Designing a small protein binder for a DUF3168 domain-containing protein

The site on this DUF3168 domain-containing protein posed a mixed chemical problem. Its strands and loops offered aromatic and aliphatic side chains interspersed with charges and amides, so a binder had to cover greasy surface without burying polar groups unpartnered. All structures and outcomes described here came from computation, and none was measured.

Target sequence: MVDPNVLADLLLAKLRSLPDIGARVYDGLVPERVPEAGGYIRPYIAFHAGLAADLPGERDLTGLVDVTVADWSPQTTVVGPDARICRIAAQQVTAALTNLPIGGGWLMPDPDAFRVTRPLPDTQATPARAYLPLQWRLITN

Starting binder, a helical protein of 79 residues: SIEEFIRFLSRDEDLQGFADMLQFIIENHDMTEEEKRELMDIMAERLRKAGGRSLSVNEFFQLTQQLQALIRRARRRRQ

The two are predicted to dock like this:
């Protein structure tokens, strides 16, 4: 089993390699003030590394897993100054992470999580912004 | 009912994303009526605390932790 901290570091490195938005990837703690241009926030990613969790039932049902494998399910929340830019940035992140080889497996959108299909507003922040949380799951053999 | 709650949320453009999210959950996870009520109560409480309009990124992350715990419990019940 790969150390969840190593997995988190690998995923952070991949996110930080992305053009433009990679300069603004925050591991858990987002600064009170994020970079702005012309009164609009610059797009950023709030990264929440998952902790090890119980194995999903389907892995137990296959009988092919000979150890308790942690179900690593990180969240990458893409934030933009408005819904359109947020969607564009989220598509970039989705393209980069879907099928990403990592830790002896690969990432996929988490089929067993909730799904957010449109950017959500954060009208209480200054400046206002929109965000799109993306859920991931590590798939292993 | 959660269906009435989803319709209520759908009336507000800013809350449509939450309505869509709740609809996805009830369509893709086999939930009892009690679990659906818990789902509604979690969302309603989070929105009430946020003033009924939007959730910040941090508030939404906290919501996702509650939702994932509920979804995980519903999956274990089926096993």
């Amino acid at each position: 089993m790969v150390d969840p901290n190593v997995l988190a570091d690998l995923l952070l490195a991949k996110l930080r390699s992305l053009p433009d938005i990679g300069a603004r990837v925050y591991d858990g703690l987002v600064p009170e003030r994020v970079p702005e241009a012309g009164g609009y926030i610059r797009p950023y990613i709030a990264f929440h590394a998952g902790l090890a969790a119980d194995l999903p039932g389907e892995r137990d049902l296959t009988g092919l897993v000979d150890v308790t494998v942690a179900d690593w399910s990180p969240q990458t929340t893409v934030v933009g100054p408005d819904a359109r830019i947020c969607r564009i940035a989220a598509q970039q992140v989705t393209a980069a992470l879907t099928n990403l080889p990592i830790g002896g497996g690969w990432l996929m959108p988490d089929p067993d999580a909730f799904r957010v299909t449109r950017p959500l507003p954060d009208t209480q922040a200054t400046p206002a912004r929109a965000y799109l949380p993306l859920q991931w799951r590590l798939i292993t053999n | 009912s959660i269906e009435e709650f989803i319709r209520f949320l759908s009336r507000d453009e800013d809350l449509q994303g939450f309505a869509d999210m709740l609809q996805f959950i009830i369509e893709n996870h086999d939930m009892t009526e009690e679990e659906k009520r818990e789902l509604m109560d979690i969302m309603a409480e989070r929105l009430r605390k946020a003033g009924g309009r939007s959730l910040s990124v941090n508030e939404f992350f906290q919501l996702t932790q509650q939702l994932q715990a509920l979804i995980r419990r519903a999956r274990r019940r089926r096993q």

Residues are numbered along each chain. All mutations were in the binder, and each variant was built on and compared with the best design so far.

1. F60Y changed a helix 4 phenylalanine that rested against target F114, V116, L120, Y131 and P133. With it present, the binder's predicted hold loosened greatly, and it was dropped. The tyrosine kept most of those neighbors but lost F114. A hydroxyl is costly to bury without a partner, and it probably suited this nonpolar pocket poorly.

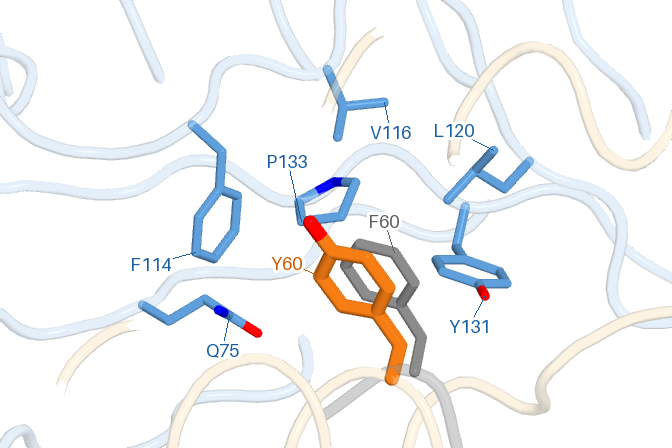
F60Y with target F114, V116, L120, Y131 and P133, the old side chain in gray, the new one in orange and target residues in blue. Throughout, dashed lines are the polar contacts of just the one model drawn; a bond that most other predictions lack is treated as absent in the text.

2. I25Q replaced a helix 2 isoleucine lying against target F114. The computed reading was no real difference in affinity, so I25 stayed. Glutamine still touched F114 and hydrogen-bonded to the target's R115 backbone, but binder F24 and T64 lost contact with F114. The gain and losses may have canceled.

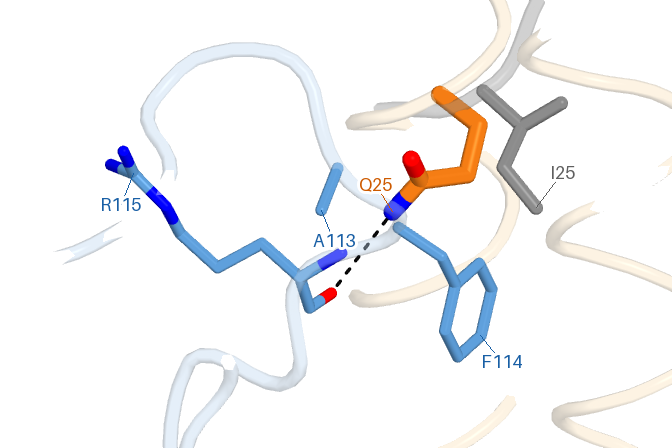
I25Q beside target A113, F114 and R115.

3. S54R altered a loop serine that touched target P121 and hydrogen-bonded to T123 and, through its backbone, Q124. It weakened the predicted interaction and was discarded. Arginine retained only the P121 contact, while binder D14 and F18 slipped off the target. The long side chain probably crowded a close-fitting loop.

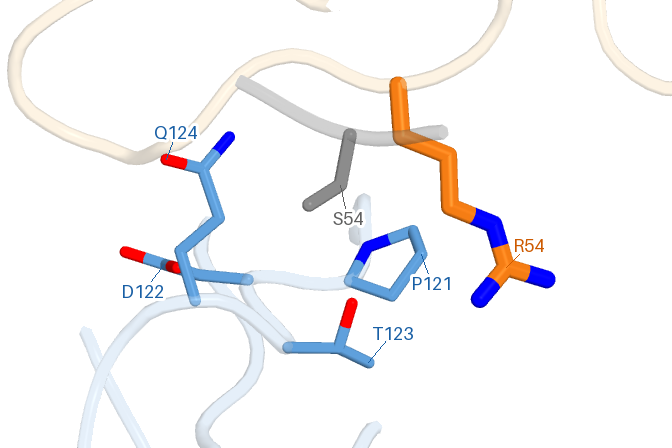
S54R beside target P121, D122, T123 and Q124.

4. G17D, S56Y, V57W and T64V came together. G17 had grazed target R118 and L120, and S56 had grazed D122 and Y131. V57 had rested on target T77 and Y131, while T64 touched F114 and hydrogen-bonded to Q75. Following these mutations, the target was predicted to be bound far less well, and none was kept. No reliable bound arrangement emerged. Added bulk may have obstructed the fit, but no single mutation could be blamed.

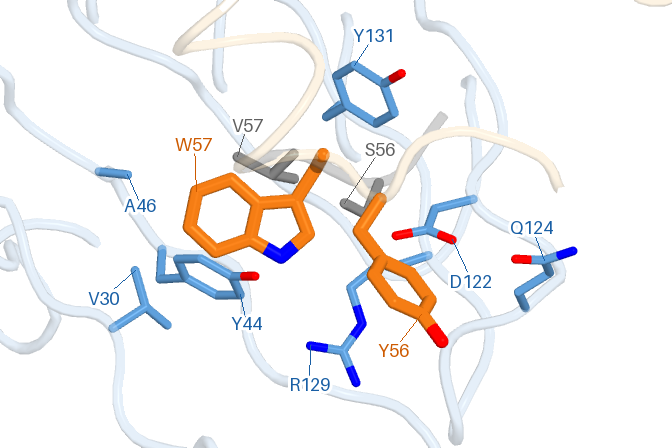
V57W and S56Y near target Y44, A46, D122, Q124 and Y131.

5. L55H and T64F changed the loop leucine whose backbone hydrogen-bonded to target Y131 and the threonine contacting target Q75 and F114. The modelled grip slackened, and the pair was set aside. H55 kept the backbone bond. F64 lay against target F114 and Q135 but could not hydrogen-bond to Q75, and binder Q68 lost F114. Either mutation could have been responsible.

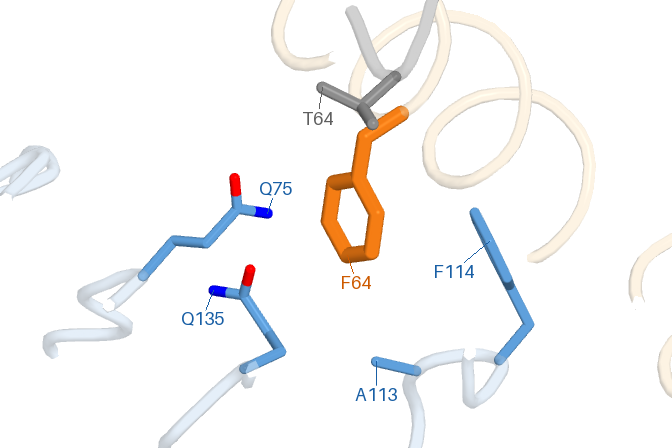
T64F among target Q75, A113, F114 and Q135.

6. L55F and F60H changed that same leucine and the phenylalanine in the nonpolar pocket. The prediction read as a loss in affinity, so neither was retained. F55 preserved the bond to target Y131, but H60 no longer reached target F114 or V116, and binder E59's neighbor in the pocket was now a smaller, more polar ring. That may have filled the space poorly, although the two effects were not separated.

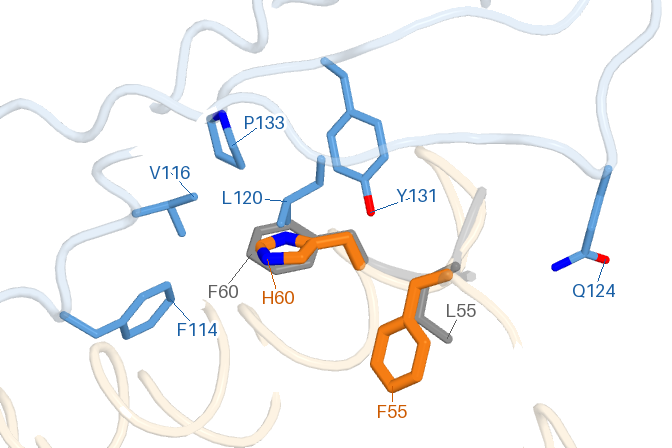
F60H and L55F with target F114, V116, L120, Y131 and P133.

7. S54A removed the hydroxyl from the serine next to target P121, T123 and Q124. It strengthened the predicted interaction and gave a new best design. Alanine gave up hydrogen bonding to T123 but kept the other contacts, while the binder's S56 backbone bonded to target Y131 and V57 reached target D122. Together with S54R, this suggested that small size mattered more here than a hydroxyl.

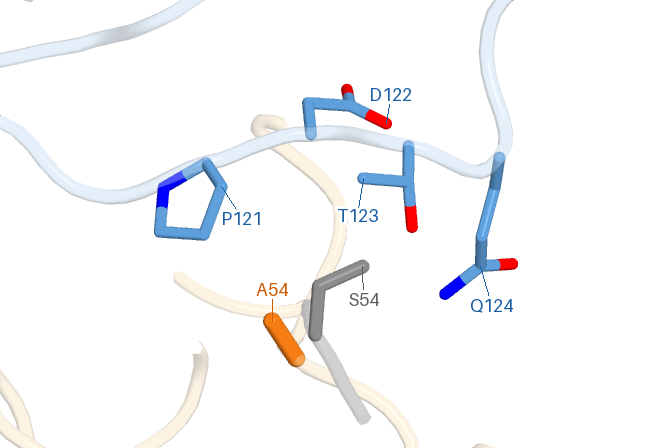
S54A beside target P121, D122, T123 and Q124.

8. F18Y, E59Q, Q68M and R75K were combined. F18 had touched target L120, and E59 had hydrogen-bonded to target Q124. Q68 had met target F114 and hydrogen-bonded to Q135, and R75 had formed a salt bridge with target D112. Afterward the target was predicted to be bound better, and all four were carried forward. Y18 only brushed L120 and Y131, Q59 kept its bond, and K75 kept the salt bridge, though near the like-charged target R137. M68 spread across target A113, F114 and Q135. Extra nonpolar cover may have helped, but the credit belonged to the set.

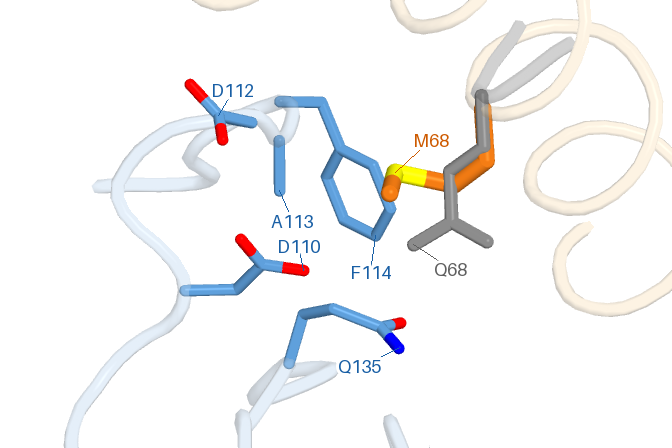
Q68M with target D112, A113, F114 and Q135.

9. M21T, I25F, R53S and L55K were introduced together. M21 had covered target F114 and V116, I25 had touched F114, R53 had leaned on target Q124, and the L55 backbone had bonded to target Y131. The computed hold became far looser, and the set was rejected. The binder had no dependable placement, so contacts could not identify the cause.

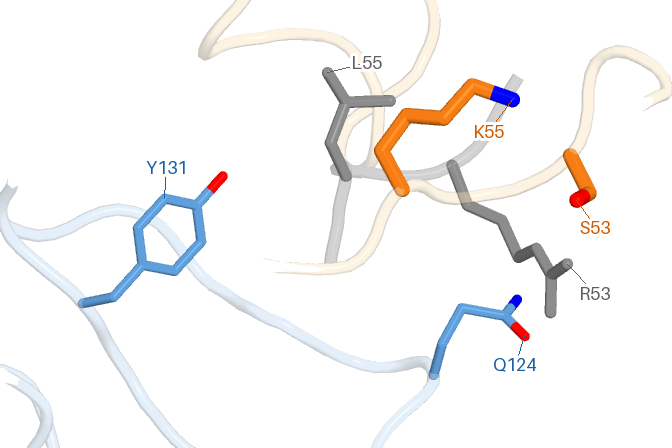
L55K and R53S near target Q124 and Y131.

10. L55A shortened the leucine whose only steady target contact was its backbone bond to Y131. The prediction was a drop in affinity, so leucine stayed. The bond survived, but binder R53 lost target Q124, and binder Q16 lost a hydrogen bond to target R118. Leucine may have supported the shape of the binder's loop.

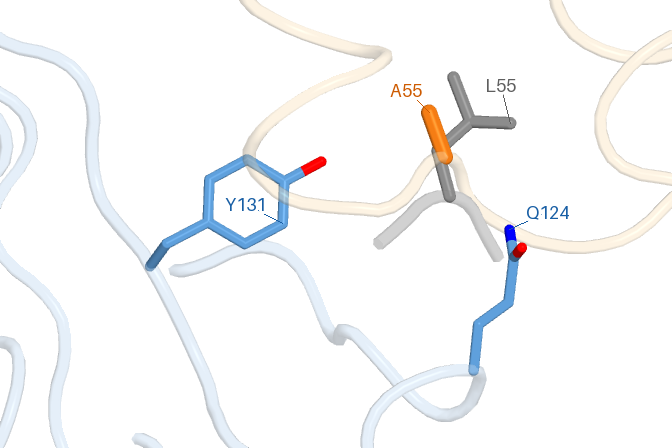
L55A near target Q124 and Y131.

11. F61R replaced a helix 4 ring lying against target H48 and Q75. It left the predicted interaction essentially unchanged and was not adopted. Arginine still touched H48, perhaps because its long chain and flat tip could stand in for a ring.

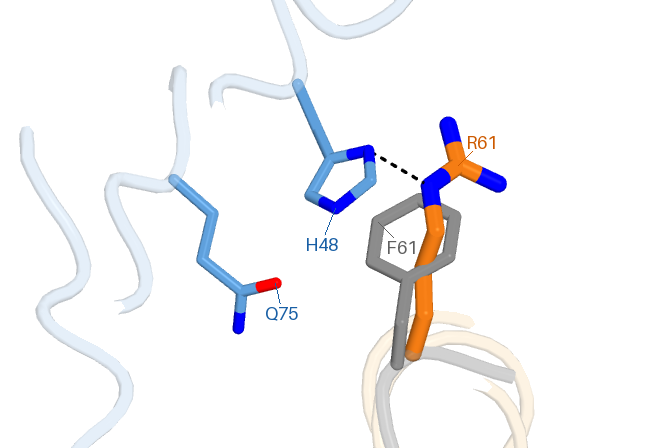
F61R beside target H48 and Q75.

12. F24I changed a helix 2 residue resting on target F114 and R115. In the model, the target was bound about as well as by the best design so far, which stood. Isoleucine only skimmed target R115 and T117, and binder I71 lost target A113. The ring's contacts apparently contributed little.

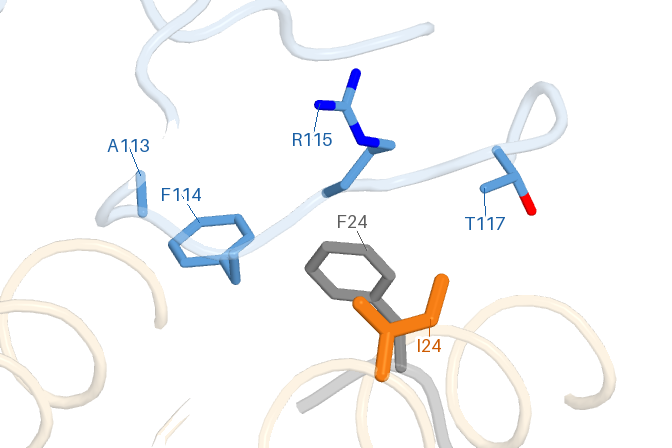
F24I near target F114, R115 and T117.

13. L55R and F60Y changed the leucine bonded to target Y131 and the ring then touching target V116, L120, Y131 and P133. The predicted hold weakened sharply, and both were dropped. R55 kept the backbone bond, but Y60 retained only L120 and P133, and binder A54 lost target P121 and Q124. This matched the result for F60Y alone, leaving the arginine's share uncertain.

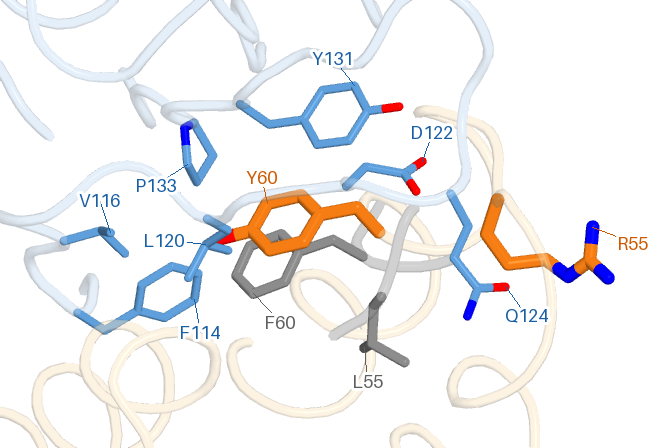
F60Y and L55R with target V116, L120, Q124, Y131 and P133.

14. K75G removed the helix 4 lysine that paired with target D112 and sat near target R137. The computed verdict was lower affinity, so lysine remained. Glycine made no lasting contact. The salt bridge probably outweighed any repulsion from R137, though glycine may also have destabilized the helix.

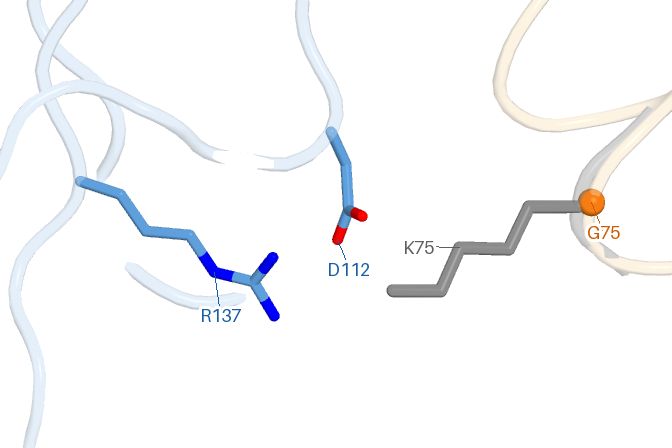
K75G near target D112 and R137.

15. D20E and T64S changed the helix 2 aspartate paired with target R118 and the threonine contacting target Q75 and F114. They strengthened the predicted interaction, and both entered the best design so far. E20 kept the salt bridge, and S64 kept the Q75 hydrogen bond and F114 contact, while binder Q16 lost a hydrogen bond to R118. The contacts did not explain the gain or divide it between the mutations.

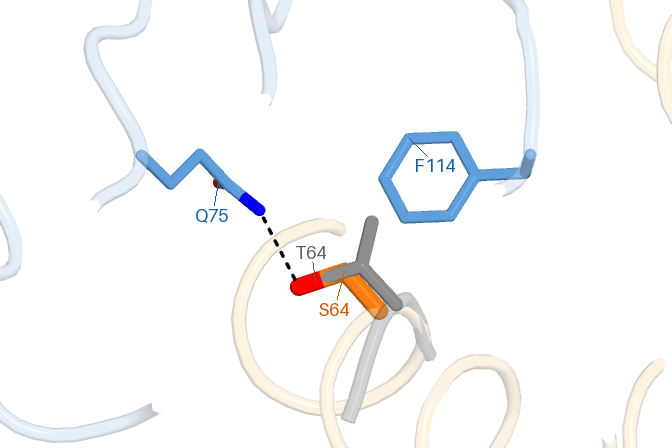
T64S beside target Q75 and F114.

16. Y18S and F61Y changed rings that by then touched target L120 and H48, respectively. Predicted binding afterward was about the same, and neither was kept. S18 scarcely reached L120, Y61 still met H48, and binder L67 and I71 lost target F114. Both positions seemed tolerant, unless opposing effects canceled.

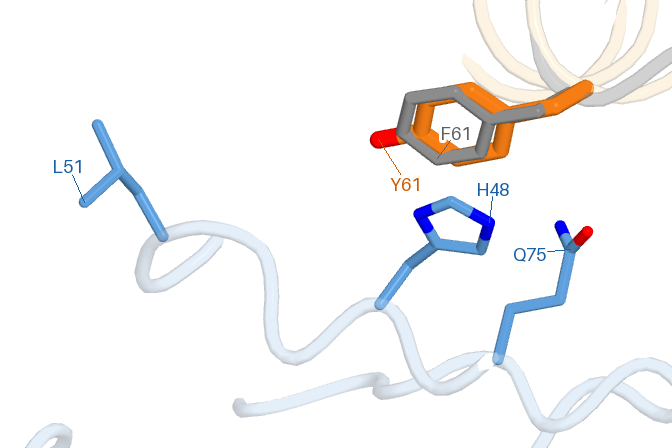
F61Y near target H48, L51 and Q75.

17. E20S and L55I changed the partner of target R118 and the leucine bonded to target Y131. With both present, the modelled hold loosened, and they were discarded. S20 lost the salt bridge. I55 kept its backbone bond, but binder S56 and Q59 lost theirs to target Y131 and Q124, respectively. Lost charge pairing, a disturbed loop or both could have accounted for this.

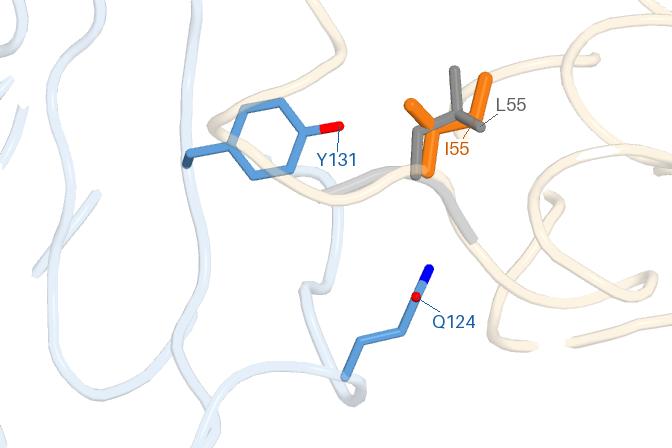
L55I near target Q124 and Y131.

The best design overall was variant 15, carrying F18Y, D20E, S54A, E59Q, T64S, Q68M and R75K. Its interface was modelled with confidence, and it was predicted to bind far better than the starting design.

Final sequence: SIEEFIRFLSRDEDLQGYAEMLQFIIENHDMTEEEKRELMDIMAERLRKAGGRALSVNQFFQLSQQLMALIRRAKRRRQ

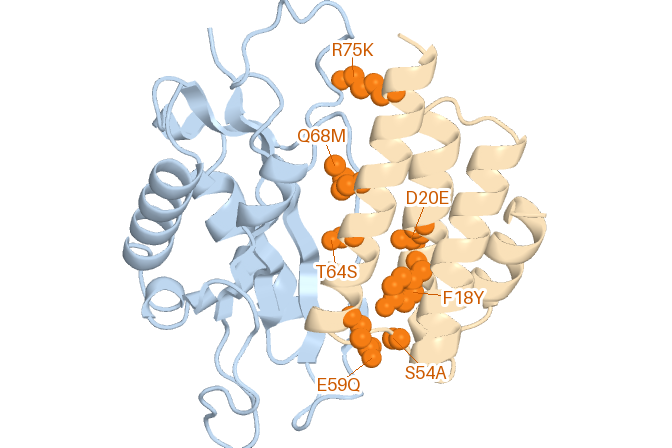
The final complex, with the target in pale blue, the binder in pale orange and side chains that differ from the start as orange spheres.

For this target, the predictions favored a nonpolar center, with binder F60 against target F114, L120, Y131 and P133, and binder M21, I25, L67, M68 and I71 around target F114. In the binder's loop, they favored a small residue at 54 and leucine at 55, with backbone hydrogen bonds to target Q124 and Y131. The preferred design also had a small hydroxyl side chain at 64 for target Q75, an acid at 20 for target R118 and a base at 75 for target D112. Binder positions 24, 25 and 61, and possibly 18, tolerated the changes tried. The predictions argued against polar rings at 60, a long side chain at 54, replacing L55 and giving up either of those salt bridges, although several of these changes were tested only in combination.